# Fitting an antibody to a ribonuclease P protein

How can an antibody cover a nonpolar patch while accommodating the positive charges around it? This site on the ribonuclease P protein component of a Verrucomicrobiota bacterium poses that problem. Its strands display alanine, valine and isoleucine, while the neighboring helices and loops carry arginine and lysine, which are costly to bury without polar partners.

Target sequence: MPAEERERYRFPKACRLSRSIEFQLVRQAGKAWTGRHLVLAVLVRADTDRPHLGIVTTRKVGTAVIRNRIRRRIREIFRLHQFELISGIWLVTIARMSAATARFKDLERDWLRLAERASILARS

Starting antibody Fv: VH: EVQLVESGGGLVKPGGSLRLSCAASGFTFSDYAMHWVRQTPEKRLEWVATITANGGTTYFPDSVKGRFTISRDNAKNSLYLQMNSLRAEDTAVYYCARDSIGIANLITLEMDVWGQGTTVTVSS VL: DIVMTQTPLSLSVTPGQPASISCKSSQRLKNKNGNNPLNWYLQKPGQSPQLLIYYASNRYSGVPDRFSGSGSGTDFTLKISRVEAEDVGVYYCMQYLQLPPTFGGGTKVEIK

Modelled complex:
Amino acid sequence: MPAEERERYRFPKACRLSRSIEFQLVRQAGKAWTGRHLVLAVLVRADTDRPHLGIVTTRKVGTAVIRNRIRRRIREIFRLHQFELISGIWLVTIARMSAATARFKDLERDWLRLAERASILARS
Amino acid sequence: EVQLVESGGGLVKPGGSLRLSCAASGFTFSDYAMHWVRQTPEKRLEWVATITANGGTTYFPDSVKGRFTISRDNAKNSLYLQMNSLRAEDTAVYYCARDSIGIANLITLEMDVWGQGTTVTVSS
Amino acid sequence: DIVMTQTPLSLSVTPGQPASISCKSSQRLKNKNGNNPLNWYLQKPGQSPQLLIYYASNRYSGVPDRFSGSGSGTDFTLKISRVEAEDVGVYYCMQYLQLPPTFGGGTKVEIK
């Protein structure tokens, strides 16, 4: 694996939404789309050049082990597809209860369909 | 725990008015779209009204449009249904219900939590 | 408006035996994401409706695995693999593909 290709797929901590005010801004001012396993909420940010990801998993989704696995899989999907996204967005991915038993490919398909519906996939 | 409690039902003559209230607790009320659904004496369920989390958009079926108004006071965790020009066919148990996903003023119509209901009787 | 038709109107079941409830829509329930926006609710005697199944087949939080939903297009089924006394009540399907969301007429489940 070339070093440049590994760097391209990095998901730095700076591109993670973690503060409550950041999630609140997406909740109040963003738009959302629902899928079978995931909900995708998007806020346009003129002051951001890279997509930023926040993840929501509530206790209703499962145990802490299950929720951590779901977070890792959502981060992996984002890491693999982040350069297919338009710039200037904050993206919150919310796990629904069925995400706990979904296959990785089913989560990825759901996520990509939602991103297409939200018009955040770059054409070129 | 998530709880919804309706009040304000009663006996009213045709052509009269009534205002229903719904008190919410156990969740961040201002994040969720809210609904009113009624159950007729024949036990049929009918959707009556929807309001977005911020109160900015409302929806009604033709059967009540122009006669009913839905509103909310997010500071008081309260949802309201103003019913005017009441008819015998408006006789029902009225439930408030929470939309399942509380983000970005989303309306899913997946009503996950329902109150206990309040009875409205429209009779001469 | 989408009309939802439930059968049977009532069902009498011996405890521990399976039950099956049908819901048919007057038009296809498939949204642009390929999902079937159909819920199942249970209203136990003297209680308000509670959500059992969303998107035709997904169990809501806390719902026992003896409940399962299936179907697509216009034909949907709720199955209870082993009916228990606490499962008594009226079951409703609801479509939410479009406004207005509409409910089936209900199926009463009783223990004999």

The prefixes H: and L: mark the antibody's heavy and light chains, and residues without a prefix belong to the target. Numbering runs sequentially along each chain. All structures and outcomes here come from computational prediction, not from an assay.

## 1. H:Ala104→Gln

H:Ala104, in the CDR-H3 loop, makes a backbone-to-backbone hydrogen bond with Arg27 and rests against Gly30 and Lys31. Swapped into the starting design, glutamine is predicted to impair binding, so alanine stays.

The mutant cannot be placed reliably on the target. Its longer, polar side chain may fit poorly so close to the target's backbone.

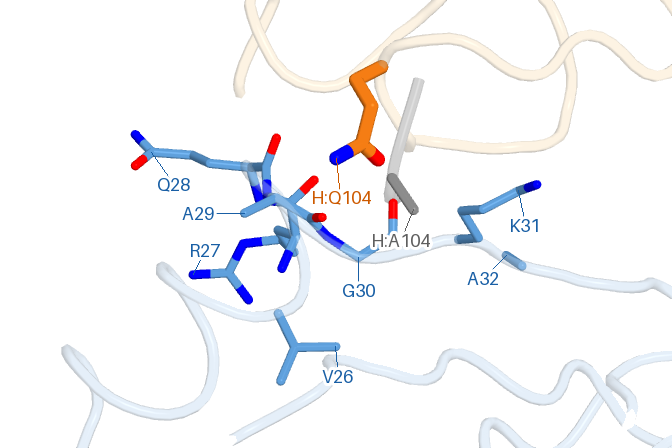
H:Ala104→Gln is overlaid on the earlier pose near Arg27, Gly30 and Lys31, with the old side chain gray, the new one orange and target residues blue. The close-ups each come from a single predicted structure, whose polar contacts are dashed; some don't hold up in repeat predictions, and the text doesn't count them.

## 2. L:Lys30→Val

L:Lys30 sits in CDR-L1 and has no stable contact with the target. Valine pushes predicted binding sharply upward, and this mutant becomes the best design so far.

Valine makes no stable contact either. Elsewhere, hydrogen bonds form from the H:Gly102 backbone to Arg27 and from L:Asn58 to Ser98, while H:Asp31 loses its salt bridge to Arg27. Removing a positive charge may ease the approach to a basic surface, but local contacts do not explain the gain.

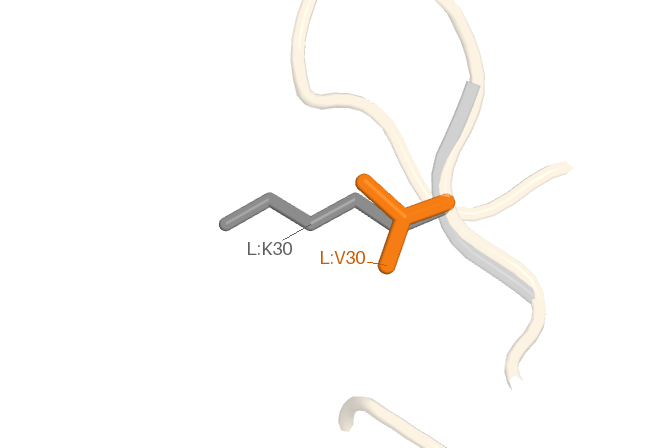
L:Lys30→Val is shown with no target residue close enough to draw.

## 3. L:Asn33→Gly

L:Asn33, also in CDR-L1, hydrogen-bonds to Asp110 and Arg117, makes a backbone hydrogen bond to Arg113, and lies against both arginines. The prediction for glycine is strongly unfavorable, and the change is dropped.

No dependable bound structure emerges. Glycine removes the amide and frees the backbone, so it probably costs both polar contacts and loop order.

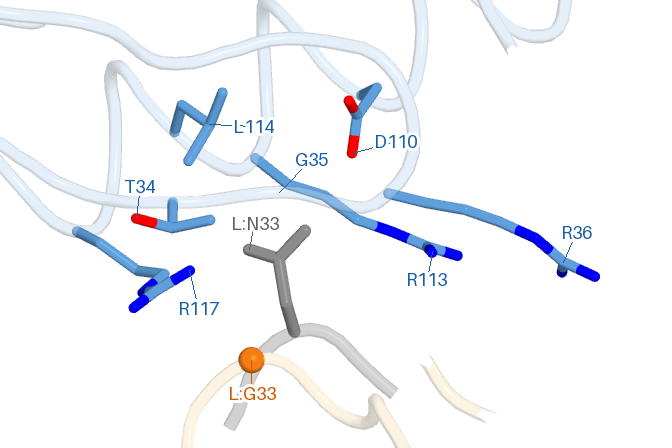
L:Asn33→Gly is shown near Asp110, Arg113 and Arg117.

## 4. H:Ala104→Thr

H:Ala104 still pairs with the Arg27 backbone and touches Gly30 and Lys31. The predicted affinity with threonine falls far below that of the best design so far, so alanine remains.

The mutant's placement is too uncertain to assign contacts. Threonine branches at its first side-chain carbon, which could crowd the backbone pairing or alter the loop's shape.

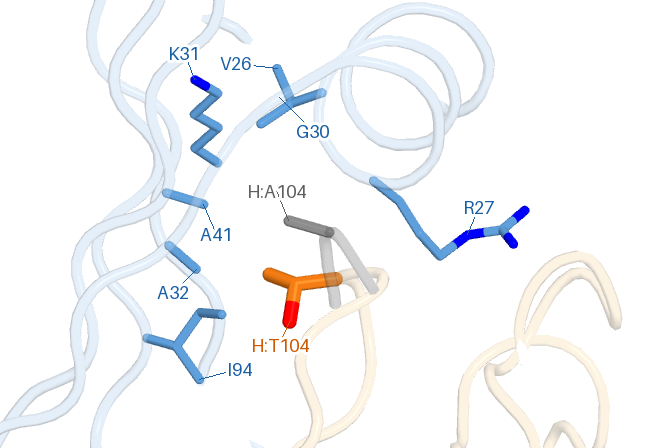
H:Ala104→Thr is shown near Arg27, Gly30, Lys31 and Ala32.

## 5. H:Ile101→Met

H:Ile101 in CDR-H3 leans on Val39, part of the nonpolar strand surface. Introduced into the best design so far, methionine severely impairs modelled binding and is not kept.

Again there is no trustworthy pose. Both residues are hydrophobic, so the likely issue is shape: flexible methionine may substitute poorly for compact, branched isoleucine.

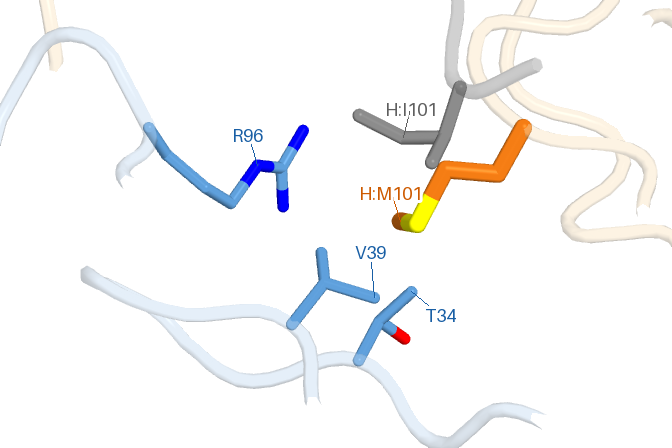
H:Ile101→Met is overlaid on the earlier pose beside Thr34, Val39 and Arg96.

## 6. L:Asn33→Asp

This change puts a carboxylate in place of the amide of L:Asn33, the residue that contacts Asp110, Arg113 and Arg117. Aspartate drives predicted binding far upward and is carried forward with L:Val30.

It keeps the backbone hydrogen bond to Arg113 and the packing against Arg117, with which it now forms a salt bridge. The bond to Asp110 disappears. Elsewhere, H:Asp31 settles against Arg27 and regains its salt bridge, while L:Asn58 loses its bond to Ser98. Aspartate probably helps by adding a complementary charge while preserving the shape that glycine removes.

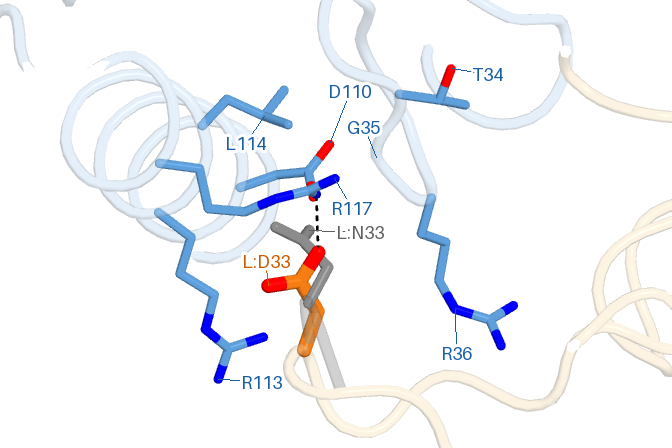
L:Asn33→Asp is shown with Asp110, Arg113 and Arg117.

## 7. L:Arg59→Gly

L:Arg59 in CDR-L2 only grazes Met97. Glycine has essentially no predicted effect on binding, and arginine stays.

Glycine is just as marginal a neighbor to Met97, suggesting that this side chain contributes little. Removing a positive charge evidently does not help at every position.

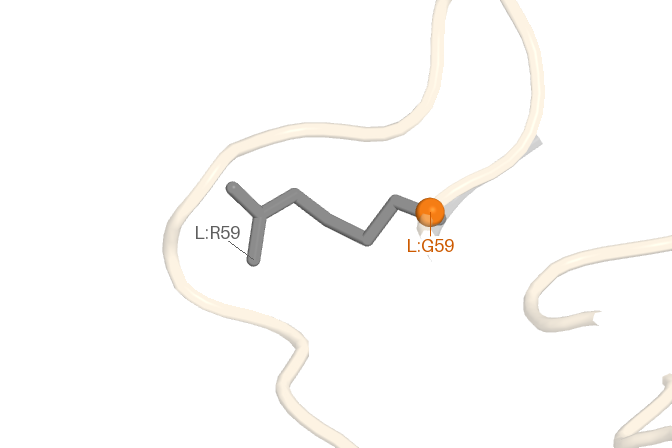
L:Arg59→Gly is shown with no target residue within drawing range.

## 8. H:Ile103→Val

H:Ile103 in CDR-H3 nestles against Arg27, Ala41 and Ile94. The expected affinity with valine roughly equals that of the best design so far, which keeps isoleucine.

Valine holds on to Arg27 and Ile94 but no longer reaches Ala41, and H:Asp31 loses its packing against Arg27. A branched hydrophobic residue one carbon shorter seems to cover enough of the patch.

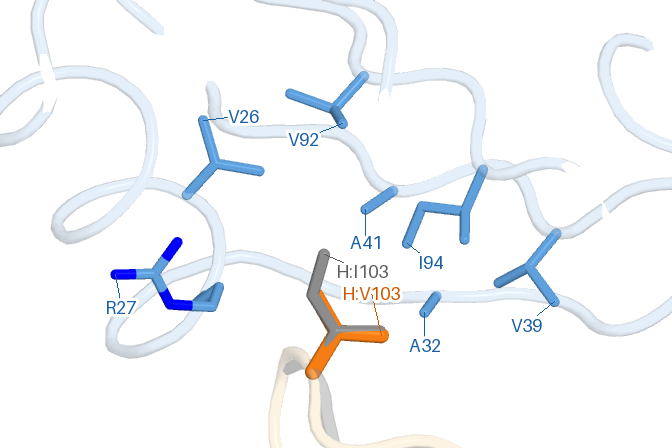
H:Ile103→Val is shown among Arg27, Ala41, Val92 and Ile94.

## 9. H:Ala104→Ile

Here a larger hydrocarbon replaces the methyl group of H:Ala104, beside Gly30, Lys31 and the backbone bond to Arg27. Placed in the best design so far, isoleucine greatly weakens predicted binding and is set aside.

The backbone bond survives, but packing shifts to Arg27 and Gln28. Since glutamine, threonine and isoleucine all fare worse than alanine, size is a likelier cause than polarity. Branching next to the backbone may add to the penalty.

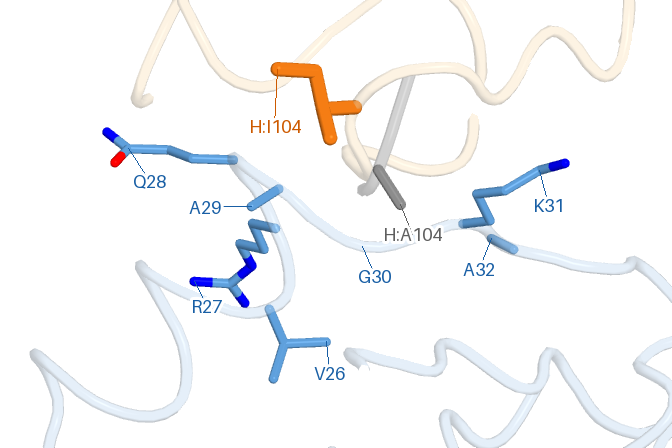
H:Ala104→Ile is shown beside Arg27, Gln28, Gly30 and Lys31.

## 10. H:Gly102→Tyr

H:Gly102 lies between the isoleucines at H:101 and H:103 and now only brushes Arg27. Tyrosine pushes computed binding downward, so glycine is retained.

The new side chain lies against Arg27 and Thr58, while H:Asp31 loses its packing against Arg27. The added contact may not repay the cost of disturbing that neighbor or restricting the loop's backbone.

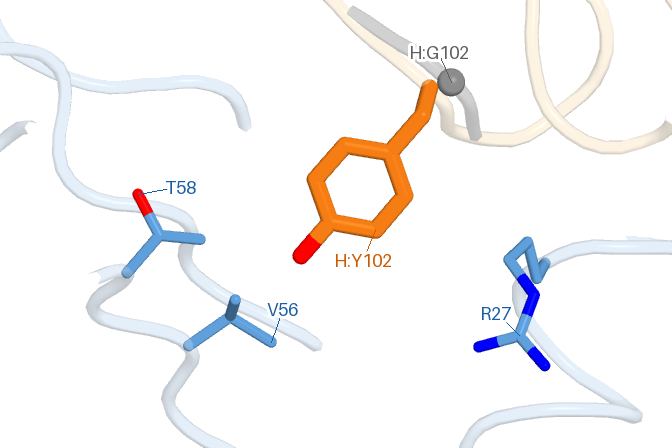
H:Gly102→Tyr is shown with Arg27, Val56 and Thr58.

## 11. H:Ala53→Gly

H:Ala53 in CDR-H2 makes no persistent target contact. The prediction for glycine is favorable, and it joins the best design so far.

Glycine has no persistent contact either, but other loops adjust. Gln28 gains hydrogen bonds from H:Asp31 and the H:Ser30 backbone, H:Ile103 trades Ala41 for Ala32, and H:Ala104 leaves Gly30 and Lys31. The benefit is presumably indirect, with the missing methyl letting the heavy-chain loops settle differently.

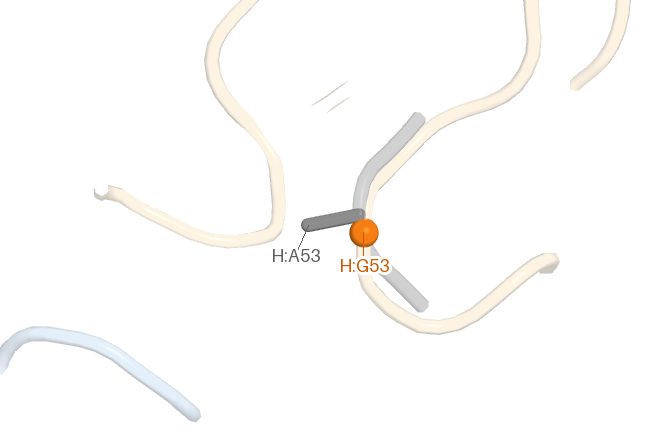
H:Ala53→Gly is shown with no target residue near enough to appear.

## 12. H:Leu106→Gly

H:Leu106 in CDR-H3 covers Ala32 on a target strand. The predicted affinity with glycine trails that of the best design so far by a wide margin, so leucine stays.

Glycine makes no lasting contact. H:Thr108 now touches Thr34, but H:Ser30 loses its bond to Gln28, L:Tyr54 its bond to the Met97 backbone, and L:Ser61 its packing against Lys60. Losses in both chains suggest that leucine helps seat the whole antibody.

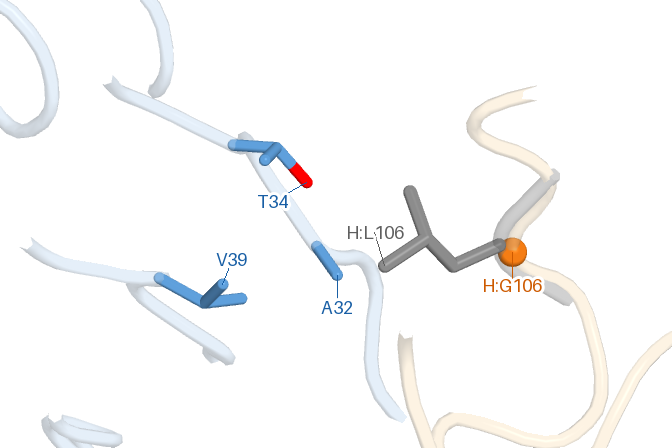
H:Leu106→Gly is shown near Ala32, Thr34 and Val39.

## 13. L:Ser57→Tyr

L:Ser57 in CDR-L2 hydrogen-bonds to Arg36 in a target loop. Swapped into the best design so far, tyrosine leaves predicted binding about the same and is not adopted.

Tyrosine only skims Arg36. L:Tyr60 gains a hydrogen bond to Lys60, while L:Tyr54 loses its bond to the Met97 backbone. The serine's bond may be dispensable, or these shifts may offset its loss.

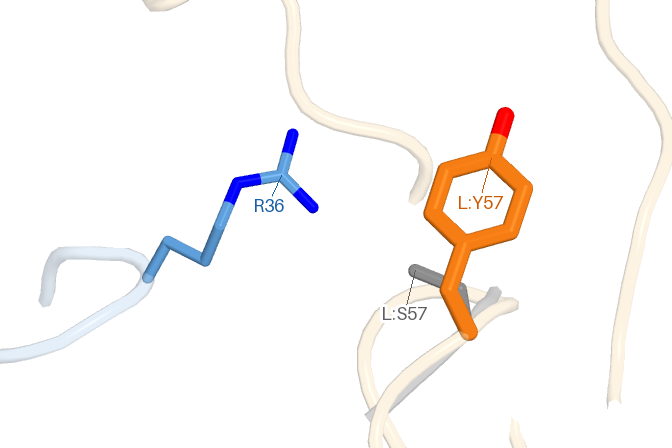
L:Ser57→Tyr is shown beside Arg36.

## 14. H:Ser30→Lys

H:Ser30 in CDR-H1 hydrogen-bonds to Gln28 through its backbone. Lysine moves predicted binding essentially nowhere, and serine remains.

Lysine preserves that bond and adds packing against Gln28. The position is probably tolerant because the bond does not depend on the side chain and there is room for a longer one.

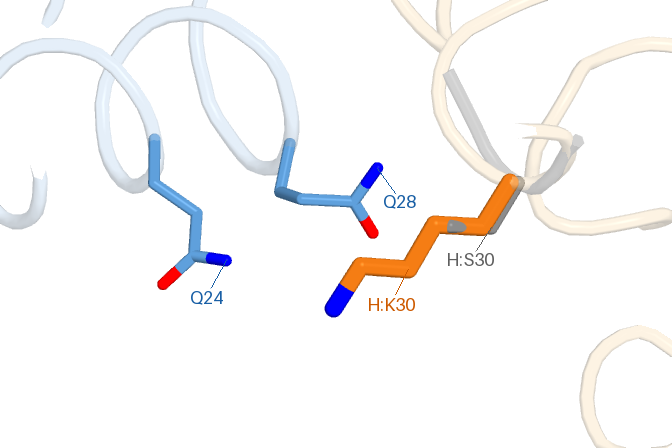
H:Ser30→Lys is shown near Gln24 and Gln28.

## What this target wants from a binder

The best design overall carries L:Lys30→Val/L:Asn33→Asp/H:Ala53→Gly. It is predicted to bind far better than the start, and its interface is modelled with confidence.

Final sequence: VH: EVQLVESGGGLVKPGGSLRLSCAASGFTFSDYAMHWVRQTPEKRLEWVATITGNGGTTYFPDSVKGRFTISRDNAKNSLYLQMNSLRAEDTAVYYCARDSIGIANLITLEMDVWGQGTTVTVSS VL: DIVMTQTPLSLSVTPGQPASISCKSSQRLVNKDGNNPLNWYLQKPGQSPQLLIYYASNRYSGVPDRFSGSGSGTDFTLKISRVEAEDVGVYYCMQYLQLPPTFGGGTKVEIK

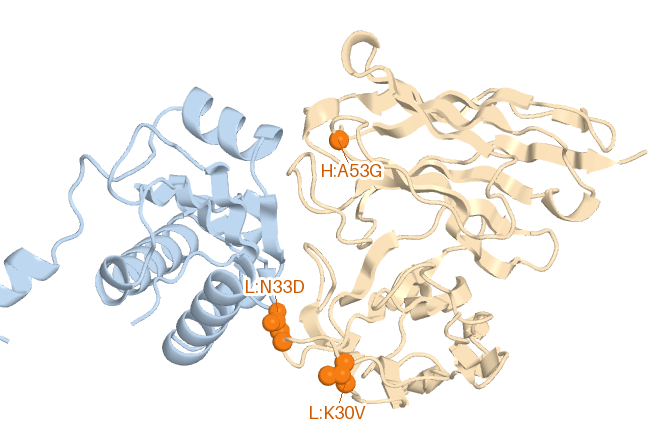
The final complex is shown with the target pale blue, the antibody pale orange and the changed side chains as orange spheres.

The predictions favor a CDR-H3 that combines hydrophobic residues with very small ones. H:Ile101 meets Val39, H:Leu106 covers Ala32, and either isoleucine or valine at H:103 reaches Arg27 and Ile94. Between them, glycine is preferred at H:102 and alanine at H:104, where the backbone pairs with Arg27.

Around this core, the predictions favor a carboxylate at L:33, facing Arg117. The final model also pairs H:Asp31 with Arg27, H:Glu110 with Arg96 and H:Asp112 with Lys60, and lays L:Tyr54, L:Tyr55 and L:Tyr60 over the regions around Arg36 and Met97, although no mutant tests these residues. Away from direct contact, valine is favored over lysine at L:30 and glycine over alanine at H:53. H:30, L:57 and L:59 tolerate the changes tried.

The predictions argue against adding bulk at H:102 or H:104, putting methionine at H:101, or cutting H:106 or L:33 back to glycine.